# Mutations in a minibinder against a fungal TUDOR domain-containing protein

The starting design is a 78-residue, four-helix minibinder directed at a hypervirulence associated protein TUDOR domain-containing protein from leotiomyceta. All structures and effects described here are computed, and none has been confirmed by experiment.

Target sequence: MSASANTQSNTVVFSKEGDRPYVTPYVHKPTFRVGDPVYLLNSDGSREGPYEIASLPSAGKCTLSSGSGQPIRNGDEIGTDWVESA

Starting design: GSLPSLEEMRELFRAALDALESDEDKRYLIRDMIRENESYMSEEERQAARRVMKGLGDEKLQDEAARAFYLAYLRINQ

Predicted structure:
Amino acid sequence: MSASANTQSNTVVFSKEGDRPYVTPYVHKPTFRVGDPVYLLNSDGSREGPYEIASLPSAGKCTLSSGSGQPIRNGDEIGTDWVESA
Amino acid sequence: GSLPSLEEMRELFRAALDALESDEDKRYLIRDMIRENESYMSEEERQAARRVMKGLGDEKLQDEAARAFYLAYLRINQ
């Protein structure tokens, strides 16, 4: 079963009836915008948030703020590979 | 159809990670896999899968993530 978003295909197929599972290394690179709600992913597997994208200083980098406007991680740049849309 | 083994799933997961050039893309793949399977994963299993994002080359973390996805696969196909 494909997870069908109309705009990008994420093909992670563990099984179909009669077929063996496979994983296609097919990544959906998210597009973030200032104000988007996100979770920050921690190294222990937990999530923090939700927070908001406060800025996008460069490709693949963001900064986060809380709902009250407080900078998260002192406003440090965070790789967008460590956030997920809420 | 016959069910694959956990070892087959481990091999598939490792191969998928190895096919990607960058650590960022590997992390995006893991997030995509979690999103695709989340309704068949417990929170503990999702956390186990997320932990490999910090240790992309760590065999124990790879195995735990693959196990989490394997259990989702079994639930989808039982």

Helix 1 lies along the target's loop from Arg20 to Pro25. Helix 2 crosses target Val27 to Pro30 and Thr80 to Glu84, helix 3 covers target Leu41 to Arg47, and helix 4 reaches target Phe14 and Pro21. Each mutant is made from, and compared with, the best design so far, called the working design. Mutations are always in the binder.

## Arg31→His and Arg51→Ser

Arg31, in helix 2, contacts target Pro30 and Glu84 and hydrogen-bonds to the backbone of target Thr80 and Val83. Arg51, in helix 3, rests on target Asp44 and bonds to its backbone. Replacing both is expected to leave affinity about the same, and the mutant is set aside. His31 meets target Leu41 and bonds to the target's Asp81 backbone, while Ser51 retains the Asp44 bond. Neither long side chain appears essential.

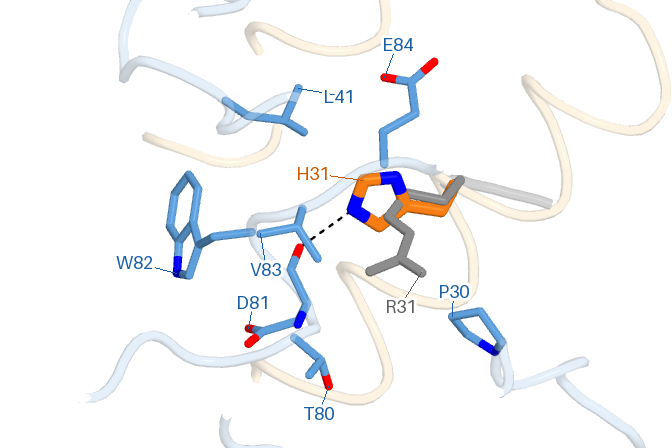
Arg31→His near target Pro30, Leu41 and Asp81, with the old side chain gray, the new one orange and target residues blue. Dashes in these pictures mark polar contacts in a single prediction; the discussion ignores those that don't recur across predictions.

## Tyr28→Ser, Arg31→Lys, Asn37→Trp and Lys54→Leu

Tyr28, in helix 2, lies among target Val27, Lys29, Pro30, Thr80 and Asp81, hydrogen-bonding to Thr80 as Arg31 does. Asn37 grazes target Val12 and Phe14, and Lys54 touches target Ser43. This mutant is expected to reduce affinity and is dropped. It has no reliable modelled placement. Losing the well-surrounded tyrosine ring is a plausible cause, but the four mutations cannot be separated.

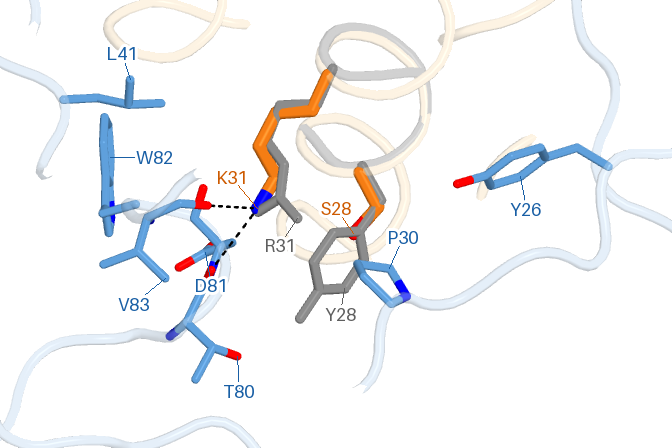
Arg31→Lys and Tyr28→Ser near target Pro30, Thr80 and Asp81.

## Phe69→Trp

Phe69, in helix 4, only brushes target Phe14. No real change in affinity is expected from tryptophan, so the working design stands. The larger ring does settle against Phe14, apparently to little benefit.

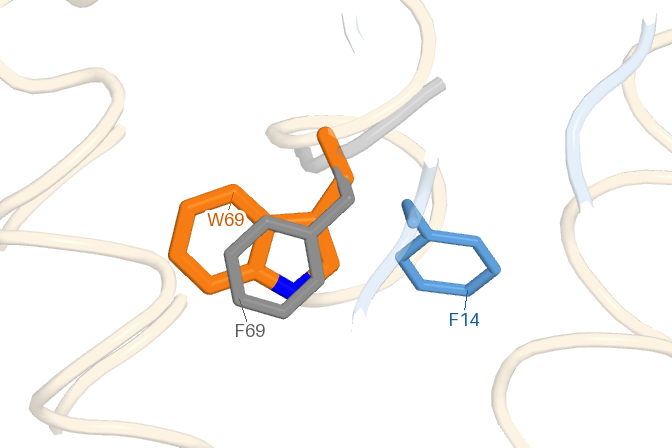
Phe69→Trp beside target Phe14.

## Asp32→Tyr

Asp32, in helix 2, touches target Asn10 and hydrogen-bonds to the backbone of target His28. Expected affinity is similar with tyrosine, which is not kept. The ring lies against His28 without the hydrogen bond, so gains and losses may cancel.

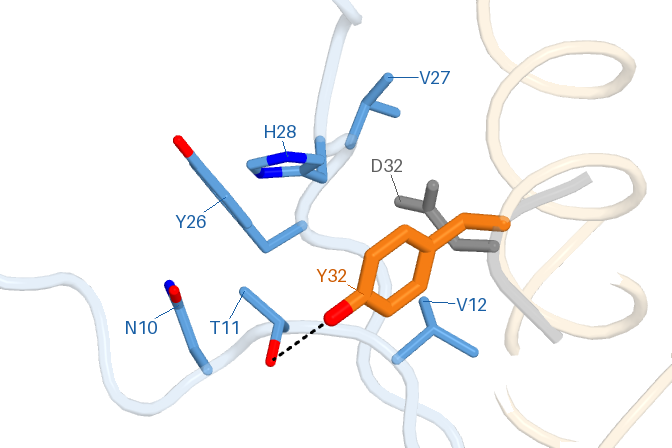
Asp32→Tyr near target Asn10 and His28.

## Pro4→Ile and Asp32→Asn

Pro4, ahead of helix 1, rests on target Pro21, while Asp32 bonds to the target's His28 backbone. The pair is expected to enhance affinity and enters the working design. Ile4 reaches target Arg20 as well as Pro21, and Asn32 keeps the backbone bond without a charge. Wider packing or a neutral polar group that is easier to bury could explain the gain.

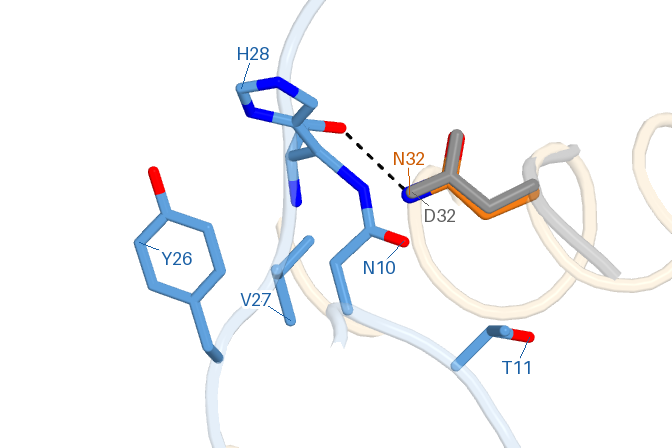
Asp32→Asn near target Asn10, Val27 and His28.

## Arg27→Tyr and Tyr73→Val

Arg27, in helix 2, lies against target Trp82 and forms a salt bridge with target Asp81. Tyr73, in helix 4, covers target Phe14 and Pro21. The mutant is expected to reduce affinity greatly and is rejected. Its position on the target becomes uncertain. Tyrosine cannot supply the salt bridge and valine has little reach, so either mutation could be responsible.

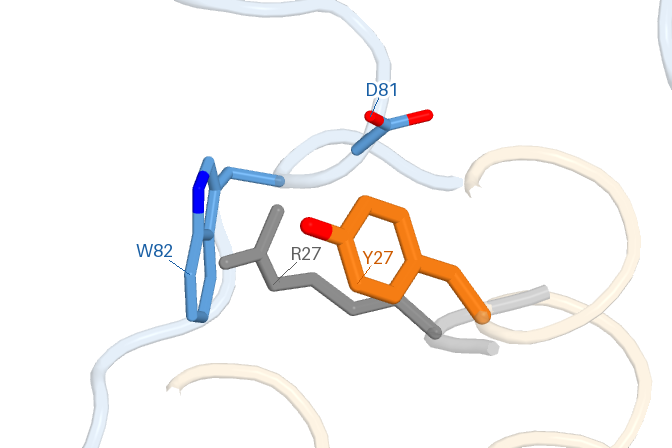
Arg27→Tyr beside target Asp81 and Trp82.

## Gln47→Arg and Arg51→Pro

In helix 3, Gln47 touches target Gly45, and Arg51 bonds to the backbone of target Asp44. Together these mutations are expected to reduce affinity, and neither is retained. Arg47 extends to target Ser46, but Pro51 merely touches target Gly45, and binder Arg31 loses backbone bonds. Proline is the likelier cause, since it strains helices and, unlike serine, gives up the Asp44 bond.

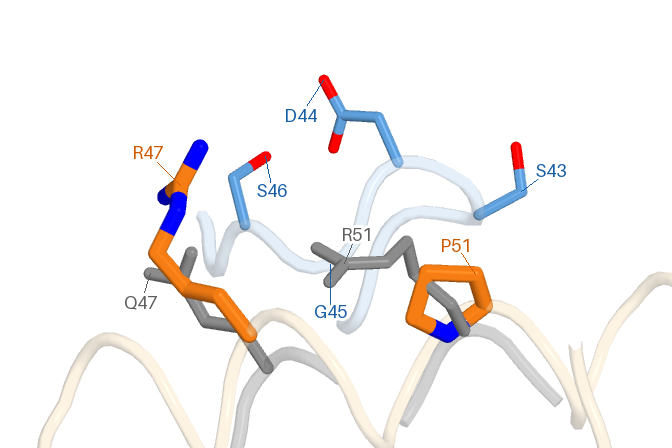
Gln47→Arg and Arg51→Pro along target Ser43 to Ser46.

## Glu36→Gln and Lys54→Phe

Glu36, in helix 2, grazes target Thr11, and Lys54, in helix 3, contacts target Ser43. This mutant is expected to enhance affinity and becomes the working design. Gln36 remains peripheral, whereas Phe54 spreads over target Leu41, Asn42, Ser43 and Trp82. An aromatic ring covering that partly hydrophobic patch is the probable explanation, although it is not tested alone.

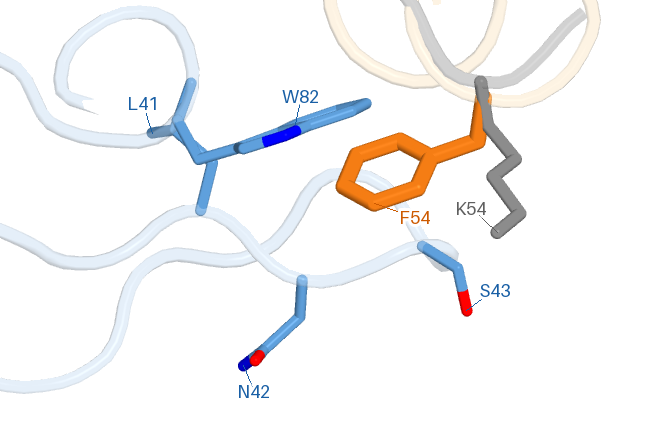
Lys54→Phe against target Leu41, Asn42, Ser43 and Trp82.

## Arg50→Met

Arg50, in helix 3, bonds to the backbone of target Gly45 and forms a salt bridge with target Glu84, while lying close to the like-charged target Arg47. Methionine is expected to reduce affinity, so arginine stays. Met50 contacts target Leu41 and Gly45 but makes neither polar interaction, which suggests that those interactions outweigh the repulsion.

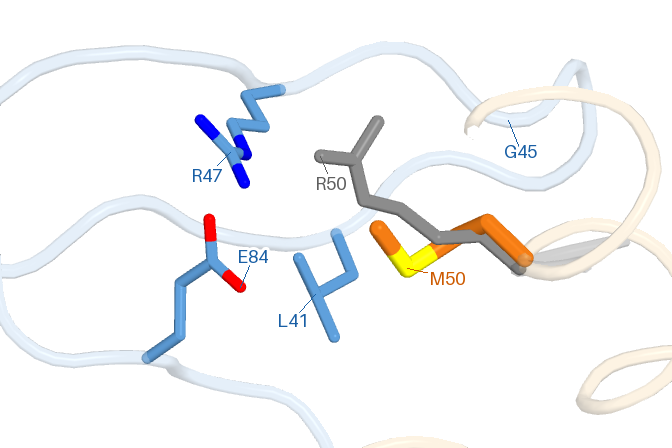
Arg50→Met among target Leu41, Gly45, Arg47 and Glu84.

## Leu3→Ile, Leu29→Met, Ile76→Met and Asn77→Ser

Leu3 has no stable target contact, and Leu29 touches target Thr11. In helix 4, Ile76 meets target Phe14 and Lys16, while Asn77 skims target Ser15, Lys16 and Gly18. The set is expected to leave affinity essentially unchanged and is not adopted. Both methionines keep their predecessors' partners and the other two residues stay marginal, as might be expected of conservative swaps.

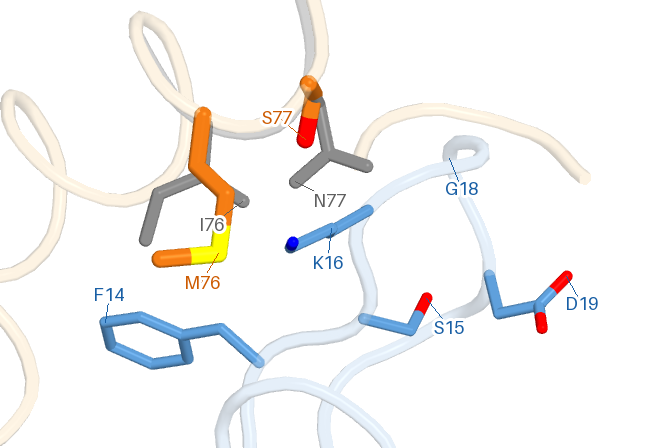
Ile76→Met and Asn77→Ser near target Phe14, Lys16 and Gly18.

## Arg31→Leu

In the working design, Arg31 touches target Leu41 and bonds to the backbone of target Thr80 and Val83. Leucine is expected to enhance affinity greatly and is carried forward. Leu31 fits against target Asp81 and Glu84 without those bonds, and binder Arg50 gains packing with target Leu41 and Glu84. A compact nonpolar side chain may be cheaper to bury than arginine or histidine and may leave Arg50 more room. It also favors a helix.

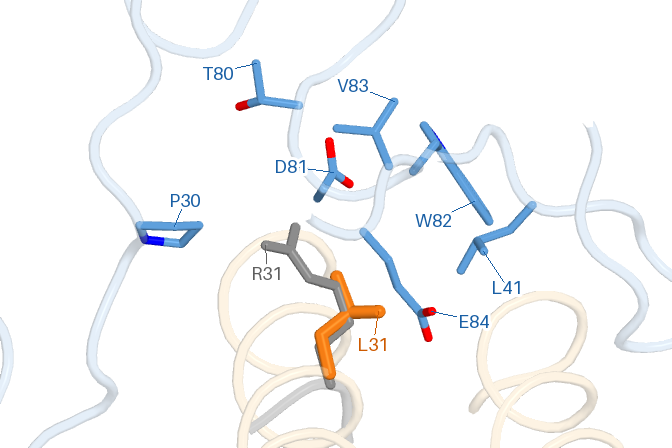
Arg31→Leu near target Leu41, Asp81 and Glu84.

## Gly1→Gln

Gly1, at the binder's N terminus, is only just in reach of target Gly18. Glutamine makes no appreciable difference to expected affinity and is left out. Its contact with Gly18 is just as faint.

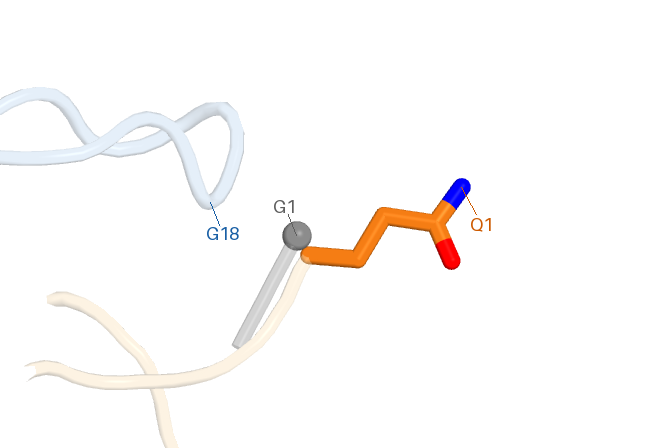
Gly1→Gln near target Gly18.

## Gln47→Arg

Gln47 now rests on target Gly45 and Ser46. Arginine alone is expected to leave affinity much as it is, and the working design is unchanged. It touches the same residues, which supports proline as the cause of the earlier loss.

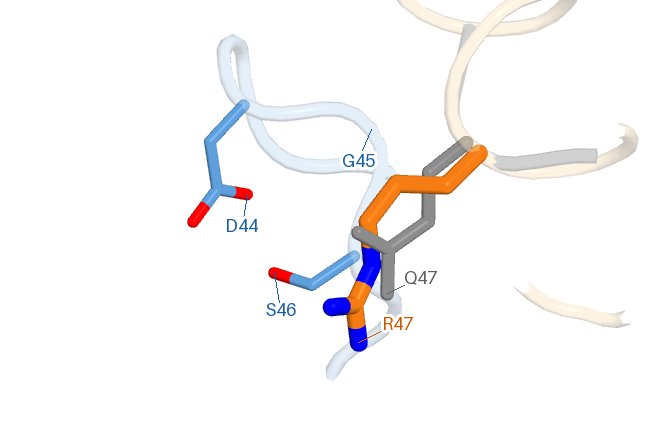
Gln47→Arg beside target Asp44, Gly45 and Ser46.

## Ile4→Pro, Leu12→Asp, Gln47→Arg and Tyr73→Glu

Ile4 touches target Pro21, and Leu12, in helix 1, contacts target Val12, Pro21 and Val23. Gln47 lies on target Gly45 and Ser46, and Tyr73 on target Phe14 and Pro21. The combination is expected to enhance affinity, and all four mutations are kept.

The binder shifts on the target. Asp12 forms a salt bridge with target Arg20 and bonds to the backbone of target Tyr22, whose residue also meets binder Pro4, Glu8 and Met9. Arg47 keeps its partners, while Glu73 has no lasting contact. The new polar anchor at Asp12 is a plausible, though not isolated, source of the gain. Tyr73 proves dispensable here, pointing tentatively to Arg27 in the earlier paired loss.

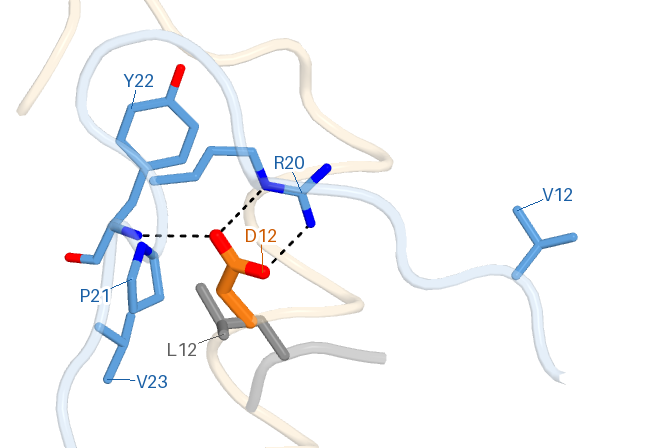
Leu12→Asp beside target Arg20, Pro21, Tyr22 and Val23.

## Tyr28→Asp and Asn32→Asp

Tyr28 still sits between the target's Val27 to Pro30 segment and its Thr80 and Asp81, while Asn32 bonds to the target's His28 backbone. A large reduction in affinity is expected, and the mutant is discarded. Asp28 gains a salt bridge with target Lys29 but loses target Pro30, Thr80 and Asp81, and Asp32 makes no backbone bond. The salt bridge seems a poor substitute for the ring, though Asp32 may share the blame.

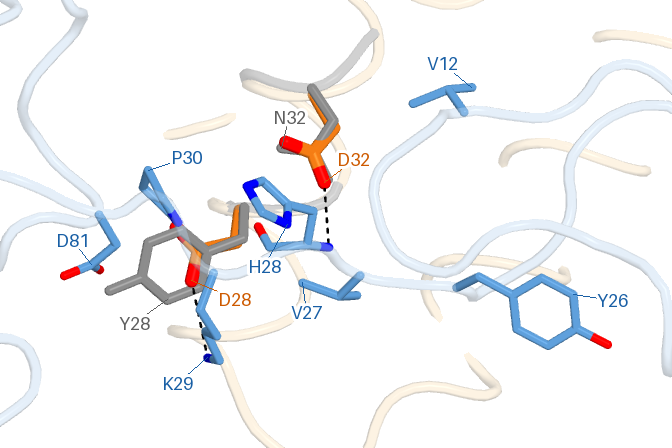
Tyr28→Asp and Asn32→Asp near target Val27, His28, Lys29 and Pro30.

## Arg47→Ile and Met53→Phe

In helix 3, binder Arg47 contacts target Gly45 and Ser46, and Met53 lies on target Leu41 and Trp82. These mutations are expected to reduce affinity sharply and are not kept. Ile47 loses Ser46, Phe53 keeps the same partners, and binder Arg51 loses its bond to target Asp44. A rigid ring beside Phe54 or a branched isoleucine might disturb the helix, but the contacts do not fully explain so large an effect.

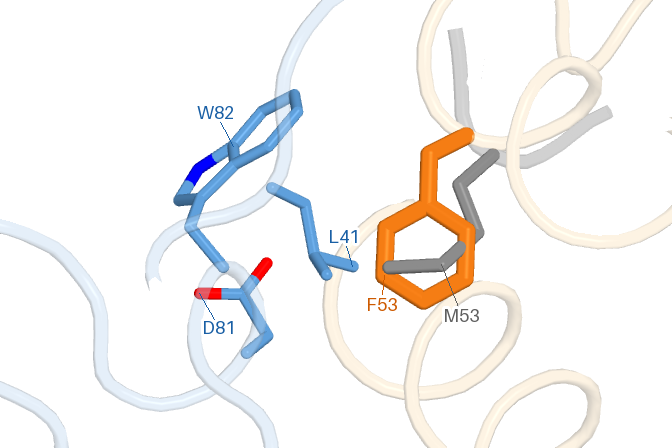
Met53→Phe near target Leu41, Asp81 and Trp82.

## The final design

The best design overall is the mutant that introduces Asp12. It differs from the start by Leu12→Asp, Arg31→Leu, Asp32→Asn, Glu36→Gln, Gln47→Arg, Lys54→Phe and Tyr73→Glu. Its interface is modelled with confidence, and its expected affinity is far above that of the starting design.

Final design: GSLPSLEEMREDFRAALDALESDEDKRYLILNMIRQNESYMSEEERRAARRVMFGLGDEKLQDEAARAFYLAELRINQ

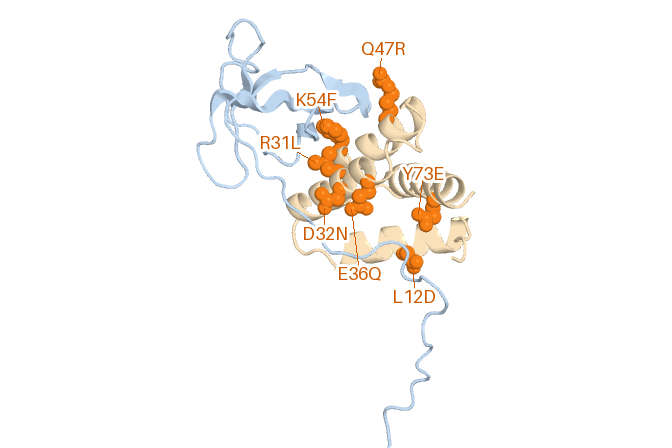
The final complex, with the target pale blue, the binder pale orange and side chains that differ from the start as orange spheres.

## What this target wants from a binder

The predictions favor an interface centered on helices 2 and 3. Leucine at binder position 31, beside target Asp81 and Glu84, and arginine at 50, reaching target Glu84 and the Gly45 backbone, have the clearest support because each position is tested alone. Combined mutants favor Arg27 against target Asp81, Tyr28 between target Pro30 and Thr80, and a neutral Asn32 bonded to the target's His28 backbone. They also favor flexible Met53 and aromatic Phe54 over target Leu41 and Trp82, and a hydrogen-bonding residue at 51 for target Asp44. In helix 1, Asp12 appears to suit target Arg20 and the Tyr22 backbone.

The predictions argue against removing the charge at 50 and, less directly, against losing Arg27, shrinking Tyr28, placing proline at 51 or pairing Ile47 with Phe53. The tested changes to the N-terminal residue and the added packing of helix 4 on target Phe14 bring little predicted benefit.